# A helical minibinder against a Bacteroidales phosphoribohydrolase

A phenylalanine stood out on one helical face of cytokinin riboside 5'-monophosphate phosphoribohydrolase from Bacteroidales, offering a nonpolar ring among charged and small polar side chains. This face was the target of a 76-residue minibinder.

Target sequence: MIKSVCVYGGSNSNSSAKYSDDAFRVGVILAKLGITVYYGGGACGVMGSLADGVMSAGGTIKGVIPQFMVERGWAYDKVEHIVVEDMHIRKKTMLDMADMAIALPGSNGTFEEVLEAITWRQLGLFGGKVVIYNSYGYYDNMIQMFRKATEDGFMNVGVDFFTVADNIENLASLIEK

Starting binder sequence: FEEKMEELREGKNFNEDDDEALIDYLARIRDAAHAGGSDEDVEEIIESYAKARRVAKKLGYTDQELSEILYDALNE

Predicted structure:
Amino acid sequence: MIKSVCVYGGSNSNSSAKYSDDAFRVGVILAKLGITVYYGGGACGVMGSLADGVMSAGGTIKGVIPQFMVERGWAYDKVEHIVVEDMHIRKKTMLDMADMAIALPGSNGTFEEVLEAITWRQLGLFGGKVVIYNSYGYYDNMIQMFRKATEDGFMNVGVDFFTVADNIENLASLIEK
Amino acid sequence: FEEKMEELREGKNFNEDDDEALIDYLARIRDAAHAGGSDEDVEEIIESYAKARRVAKKLGYTDQELSEILYDALNE
Repeated sequence: MIKSVCVYGGSNSNSSAKYSDDAFRVGVILAKLGITVYYGGGACGVMGSLADGVMSAGGTIKGVIPQFMVERGWAYDKVEHIVVEDMHIRKKTMLDMADMAIALPGSNGTFEEVLEAITWRQLGLFGGKVVIYNSYGYYDNMIQMFRKATEDGFMNVGVDFFTVADNIENLASLIEK
Repeated sequence: FEEKMEELREGKNFNEDDDEALIDYLARIRDAAHAGGSDEDVEEIIESYAKARRVAKKLGYTDQELSEILYDALNE
């Protein structure tokens, strides 16, 4: 059913190795399931490990990367890239090409991307699931911020525009449905 | 891939046993990747990658350097 995903995640090489190891495993599983992966195009950190996992299992992964990042040398040279003009087009392109969005651990850029995907789903502009991959409880505080927003009336009770996967088995189950 | 390791050797921590282990783990990933994607092959790739990453770090390879070595192995 699902044929493609876009994946957000961190690019900092200094992040704890467990997140990068887990990202590699996610990449291998997506490749085994025959899923085309779209990501930000970087070679470092969680994102680099995701790409390596997909390629190691014979899968398909493509970067979506703004021209200025290519000029800065940030494009992973082993990955095919769709070069776009700016950050807004990058985010739109990733969601347009994806049947599902997955947020792996990351920082500001990852938070921005997943929140935009959630908003697009809320507005009916993105029909796929938006999955927060909450390995090691990394996203517990973001999830609690949404719960607080519901408690205080900023979001309606019983309306969820994202899904949480706590491990790879949960994630694979969401993809296979 | 051994040629890529040679290219990247300057500044690395020499250890013959760790060098041999890294070569072995990378060869296991290559062989499992070429074998066609059984559940056993998938498990081998995941397990050997985790071990390769730890050894490569001990030897002083960056994550990006490991990625380059891995890519060469996959294309052999």

The binder's third helix lay across target Phe24, while its fourth ran past target Asp52, Ser56 and Lys78. Each mutant was compared with the parent, meaning the best design up to that point. All structures and effects on binding were computed rather than measured, and may be mistaken.

## The helices around target Phe24 and Ser56

Changing binder Ile29 to Val was expected to hurt binding greatly. The isoleucine, in the second helix, only grazed target Ser56, yet the mutant could not be placed reliably on the target. So faint a contact did not explain the result; the missing methyl group may have supported the binder's own fold.

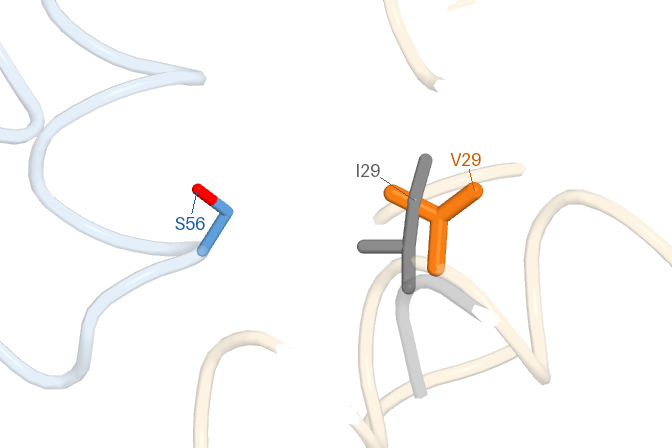
Binder Ile29 to Val near target Ser56, with the old side chain gray, the new one orange and the target residue blue. Throughout, dashed lines are the polar contacts of just the one model drawn; the text goes by what most predictions agree on, which may be fewer bonds.

With Ile46 changed to Asp, the design was expected to be a far weaker binder. This third-helix isoleucine had rested against target Arg25 and Val28, and no dependable binding mode remained. Despite the nearby arginine, a short carboxylate was probably a poor replacement for nonpolar surface.

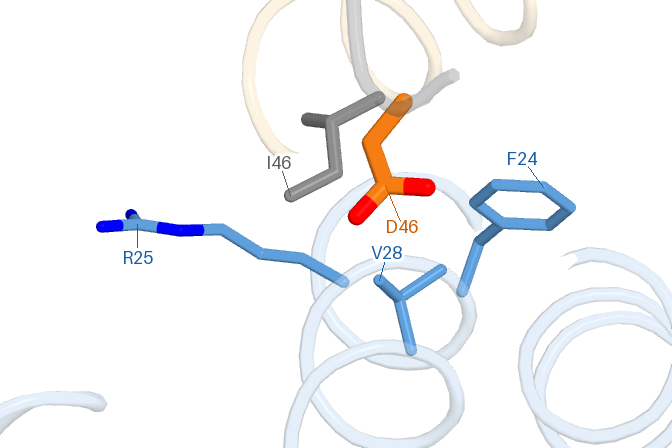
Binder Ile46 to Asp, overlaid on the parent's pose, with target Phe24, Arg25 and Val28.

In the binder's fourth helix, Ser67 to Trp was expected to hurt severely. The serine had hydrogen-bonded to target Asp52, whereas the mutant's placement was uncertain. A bulky indole presumably could not fit where the small hydroxyl had met the carboxylate.

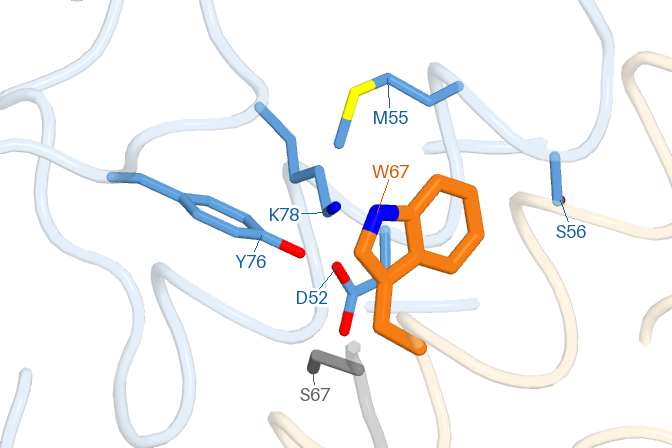
Binder Ser67 to Trp among target Asp52, Met55, Tyr76 and Lys78.

Binder Ile46 to Tyr was expected to give a much weaker binder. The isoleucine's fit against target Arg25 and Val28 gave way to a poorly defined complex. Together with the aspartate mutant, this suggested a need for both moderate size and nonpolar character.

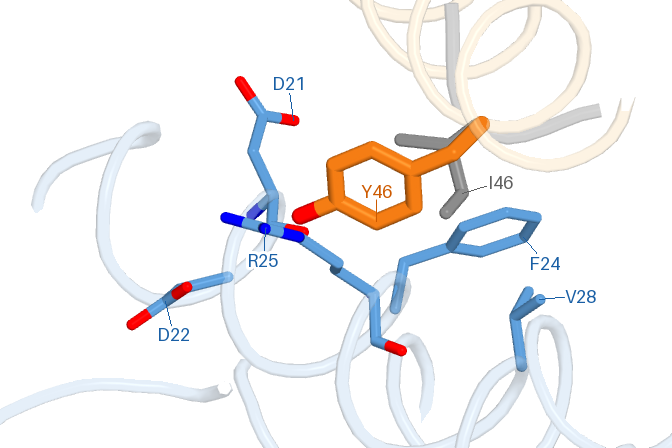
Binder Ile46 to Tyr, overlaid on the parent's pose, with target Asp21, Phe24, Arg25 and Val28.

Trimming binder Leu70 to Ala was expected to hurt badly. The leucine had reached from the fourth helix to target Asp52, and without it no convincing arrangement emerged. Alanine probably left a gap at the interface or between the binder's helices.

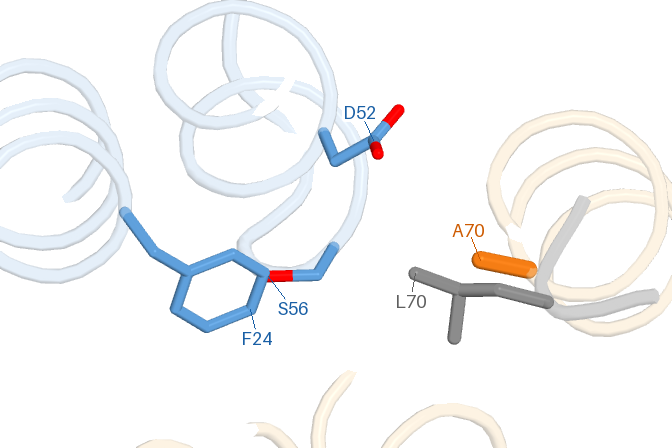
Binder Leu70 to Ala beside target Phe24, Asp52 and Ser56.

## Along the third helix

Binder Asp39 to Asn was expected to help greatly. The aspartate had formed a salt bridge with target Lys32, while the neutral amide had no lasting partner. Elsewhere, binder Glu43 gained a salt bridge to target Arg25, binder Ile46 met target Phe24, and binder Tyr49 met target Ser49, although binder Val42 left target Val28. Removing the charge may have let the helix settle better along its length. This mutant became the parent.

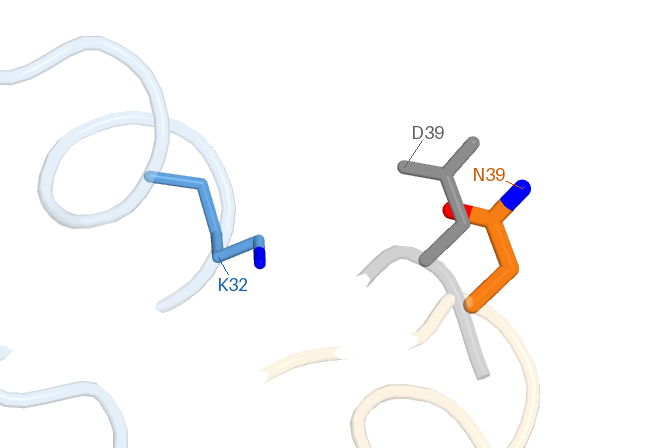
Binder Asp39 to Asn beside target Lys32.

Repeated on the new parent, Ile46 to Tyr was again expected to hurt severely. The binder's isoleucine had now been touching target Phe24, Arg25 and Val28, and tyrosine once more left the binder's position unresolved. The adjusted interface seemed no more able to accommodate a large ring.

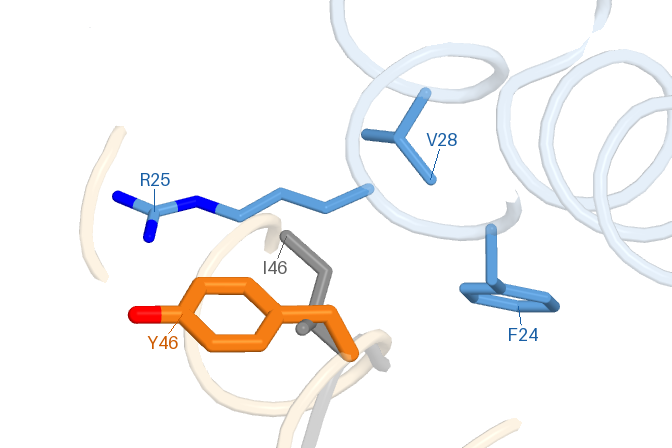
Binder Ile46 to Tyr with target Phe24, Arg25 and Val28.

A far weaker binder was expected from Arg53 to Pro. The binder's arginine had leaned on target Ser20, and the mutant had no trustworthy position. Proline lacks a backbone amide hydrogen, so it probably distorted the helix as well as removing that contact.

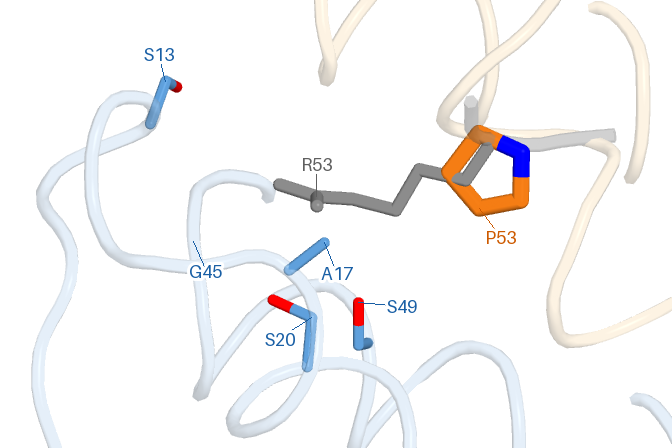
Binder Arg53 to Pro, overlaid on the parent's pose, near target Ser13, Ala17 and Ser20.

Binder Ile45 to Asn was expected to hurt greatly. Asparagine kept the contact with target Phe24 and added a hydrogen bond to target Ser56, while binder Asp63 came against target Ser13. These gains apparently could not repay the cost of putting a polar amide beside the ring.

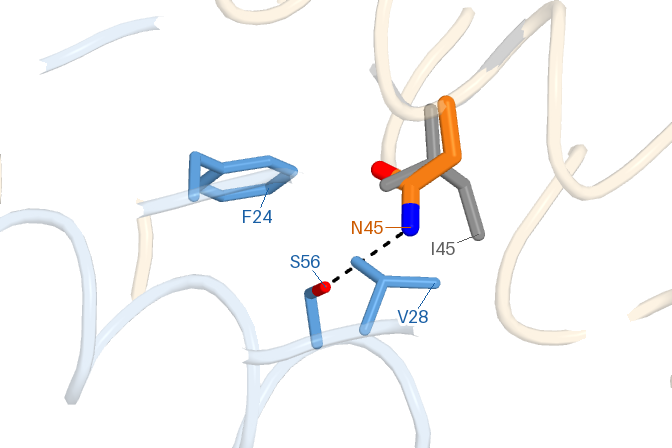
Binder Ile45 to Asn with target Phe24, Val28 and Ser56.

## The edge at target Lys78

Binder Tyr71 to Trp was expected to hurt. The fourth-helix tyrosine had lain against target Lys78; tryptophan kept that contact and reached target Met55, and binder Ser67 gained a hydrogen bond to target Tyr76. The added contacts did not explain the decline.

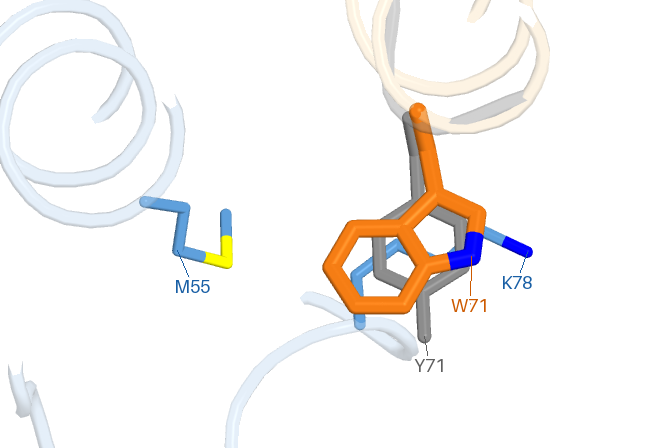
Binder Tyr71 to Trp beside target Met55 and Lys78.

The Tyr71 to Met mutant was also expected to be a weaker binder. Its methionine touched target Asp52 and Met55 as well as Lys78. Since both a larger ring and a flexible chain fell short, tyrosine's particular shape or hydroxyl may have suited this polar edge.

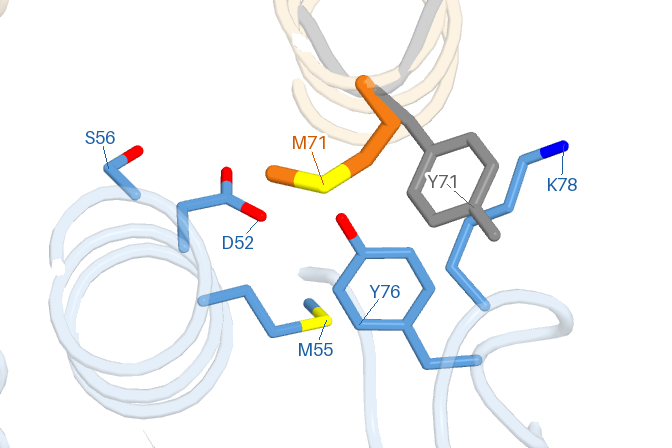
Binder Tyr71 to Met among target Asp52, Met55, Tyr76 and Lys78.

## The target's loops and the adjoining helical face

Reversing a charge with binder Lys57 to Glu was expected to hurt. The third-helix lysine had hydrogen-bonded to the backbone of target Ser13, but glutamate, which cannot donate such a bond, found no stable contact. Binder Tyr49 also parted from target Ser49, and binder Asp63 from target Cys44, suggesting that the lysine steadied this region.

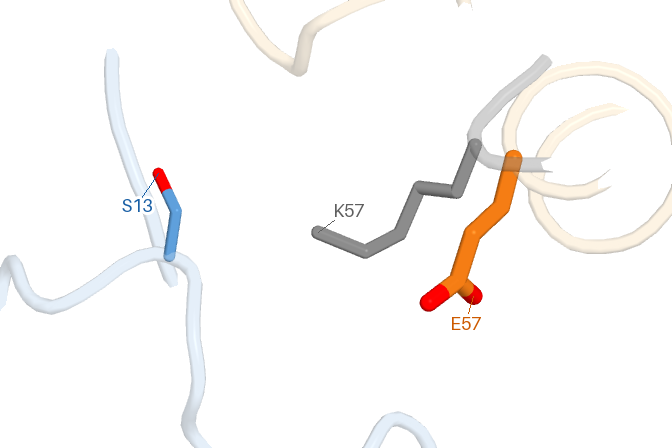
Binder Lys57 to Glu beside target Ser13.

Binder Ile45 to Phe was expected to hurt severely. Where isoleucine had nestled against target Phe24, the substitution left no credible complex. A rigid ring was probably too bulky for this space, despite being nonpolar.

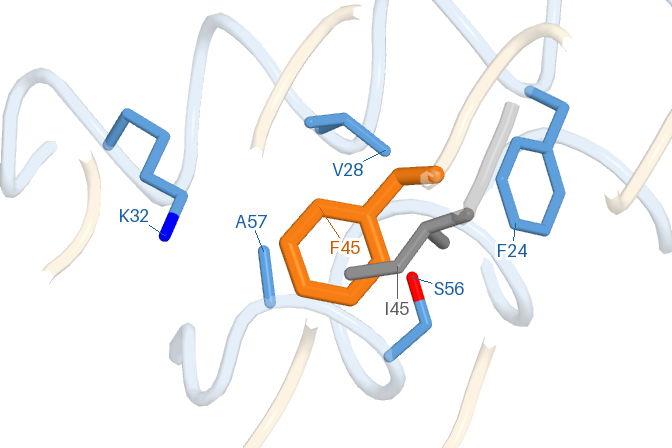
Binder Ile45 to Phe among target Phe24, Val28, Lys32 and Ser56.

Gln64 to Leu, in the binder's fourth helix, was expected to yield a much weaker binder. Glutamine had sat against target Ala43, which leucine only brushed. Binder Arg53 gained a salt bridge to target Asp21, but binder Glu43, Ile46 and Tyr49 lost their respective contacts with target Arg25, Phe24 and Ser49. A poor fit at the loop may have shifted the whole binder.

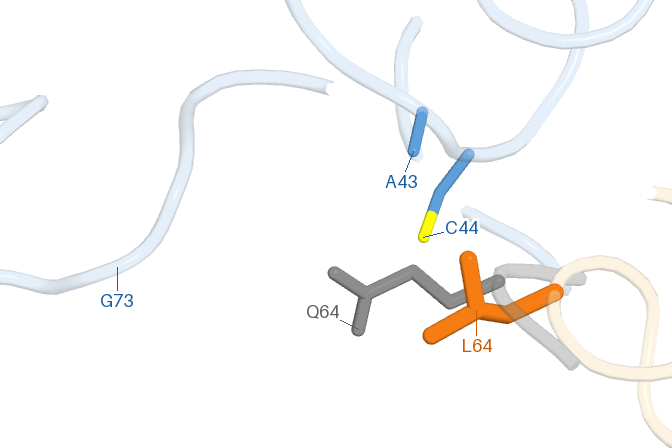
Binder Gln64 to Leu near target Ala43, Cys44 and Gly73.

On the third helix, binder Glu43 to Leu was expected to hurt. The salt bridge to target Arg25 disappeared, and leucine found no lasting contact in its place. The backbone of binder Gly37 also lost its hydrogen bond to target Lys32, so the charge pair may have anchored this end of the helix.

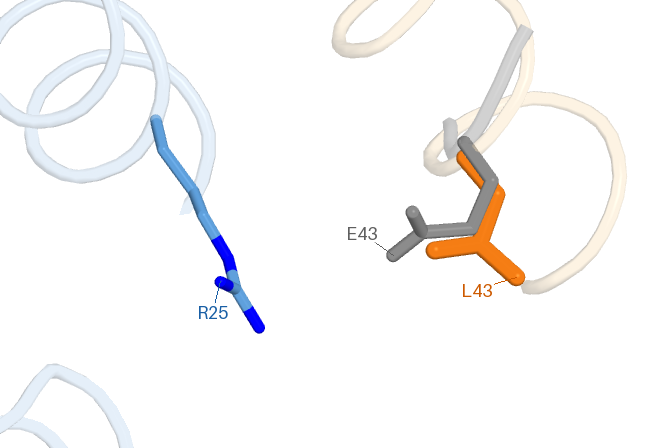
Binder Glu43 to Leu beside target Arg25.

The Glu43 to Asp mutant was expected to be a far weaker binder. Aspartate kept the charge but lost the bridge to target Arg25, probably because it was a methylene too short. Binder Ile46, Tyr49 and Lys57 also let go of target Phe24, Ser49 and Ser13, respectively. The position appeared to need both charge and reach.

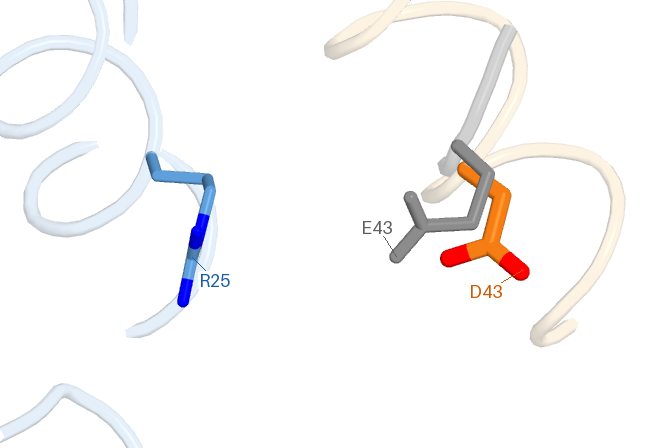
Binder Glu43 to Asp beside target Arg25.

The Ile45 to Met mutant was expected to be a stronger binder. Methionine preserved isoleucine's contact with target Phe24 and extended to target Ser56, while binder Val42 regained target Val28 and binder Tyr49 settled against target Asp52. Less polar than asparagine and more pliable than phenylalanine, it probably filled the space without crowding it. This substitution was kept.

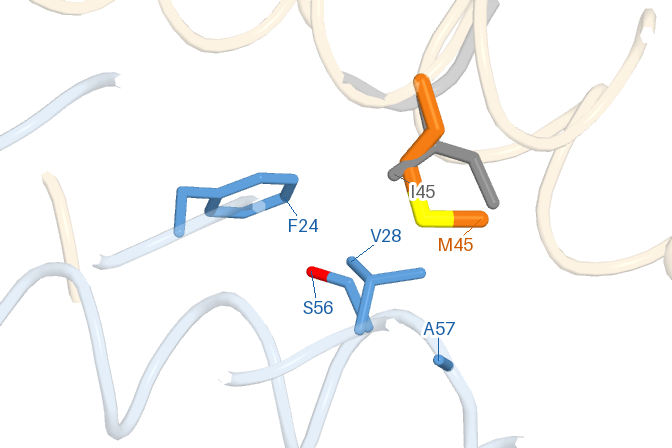
Binder Ile45 to Met among target Phe24, Val28, Ser56 and Ala57.

## The whole interface

The best design combined Asp39 to Asn with Ile45 to Met. Its interface was predicted with confidence, and it was expected to be a far stronger binder than the starting design.

Final binder sequence: FEEKMEELREGKNFNEDDDEALIDYLARIRDAAHAGGSNEDVEEMIESYAKARRVAKKLGYTDQELSEILYDALNE

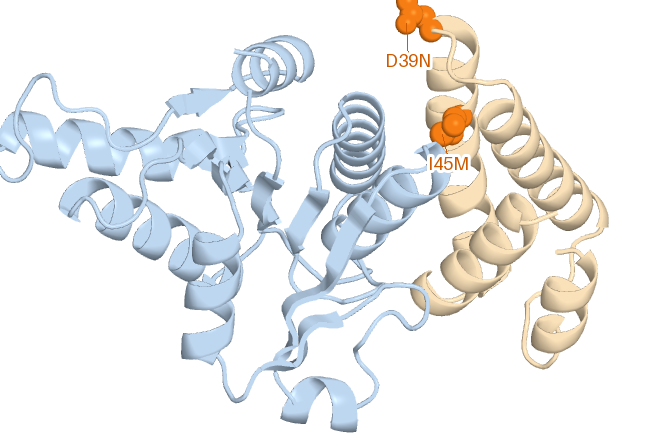
The final complex, with the target pale blue, the binder pale orange, and binder Asn39 and Met45 as orange spheres.

The predictions favored medium-sized nonpolar side chains against target Phe24, supplied by binder Met45 and Ile46. Beside them, binder Tyr49 touched the same ring and hydrogen-bonded to target Ser49 and Asp52. Long charged residues flanked this core: binder Glu43 paired with target Arg25, binder Arg54 with target Asp21, and binder Lys57 with the backbone of target Ser13. At binder position 39, a neutral amide was preferred to a salt-bridging aspartate. On the fourth helix, the predictions favored keeping binder Gln64, the small Ser67 and nonpolar Leu70 at target Asp52, and binder Tyr71 at target Lys78.

They argued against aromatic or short polar residues at binder positions 45 and 46, bulk at 67, truncation at 29 or 70, proline at 53, charge reversal at 57, and loss of charge or reach at 43.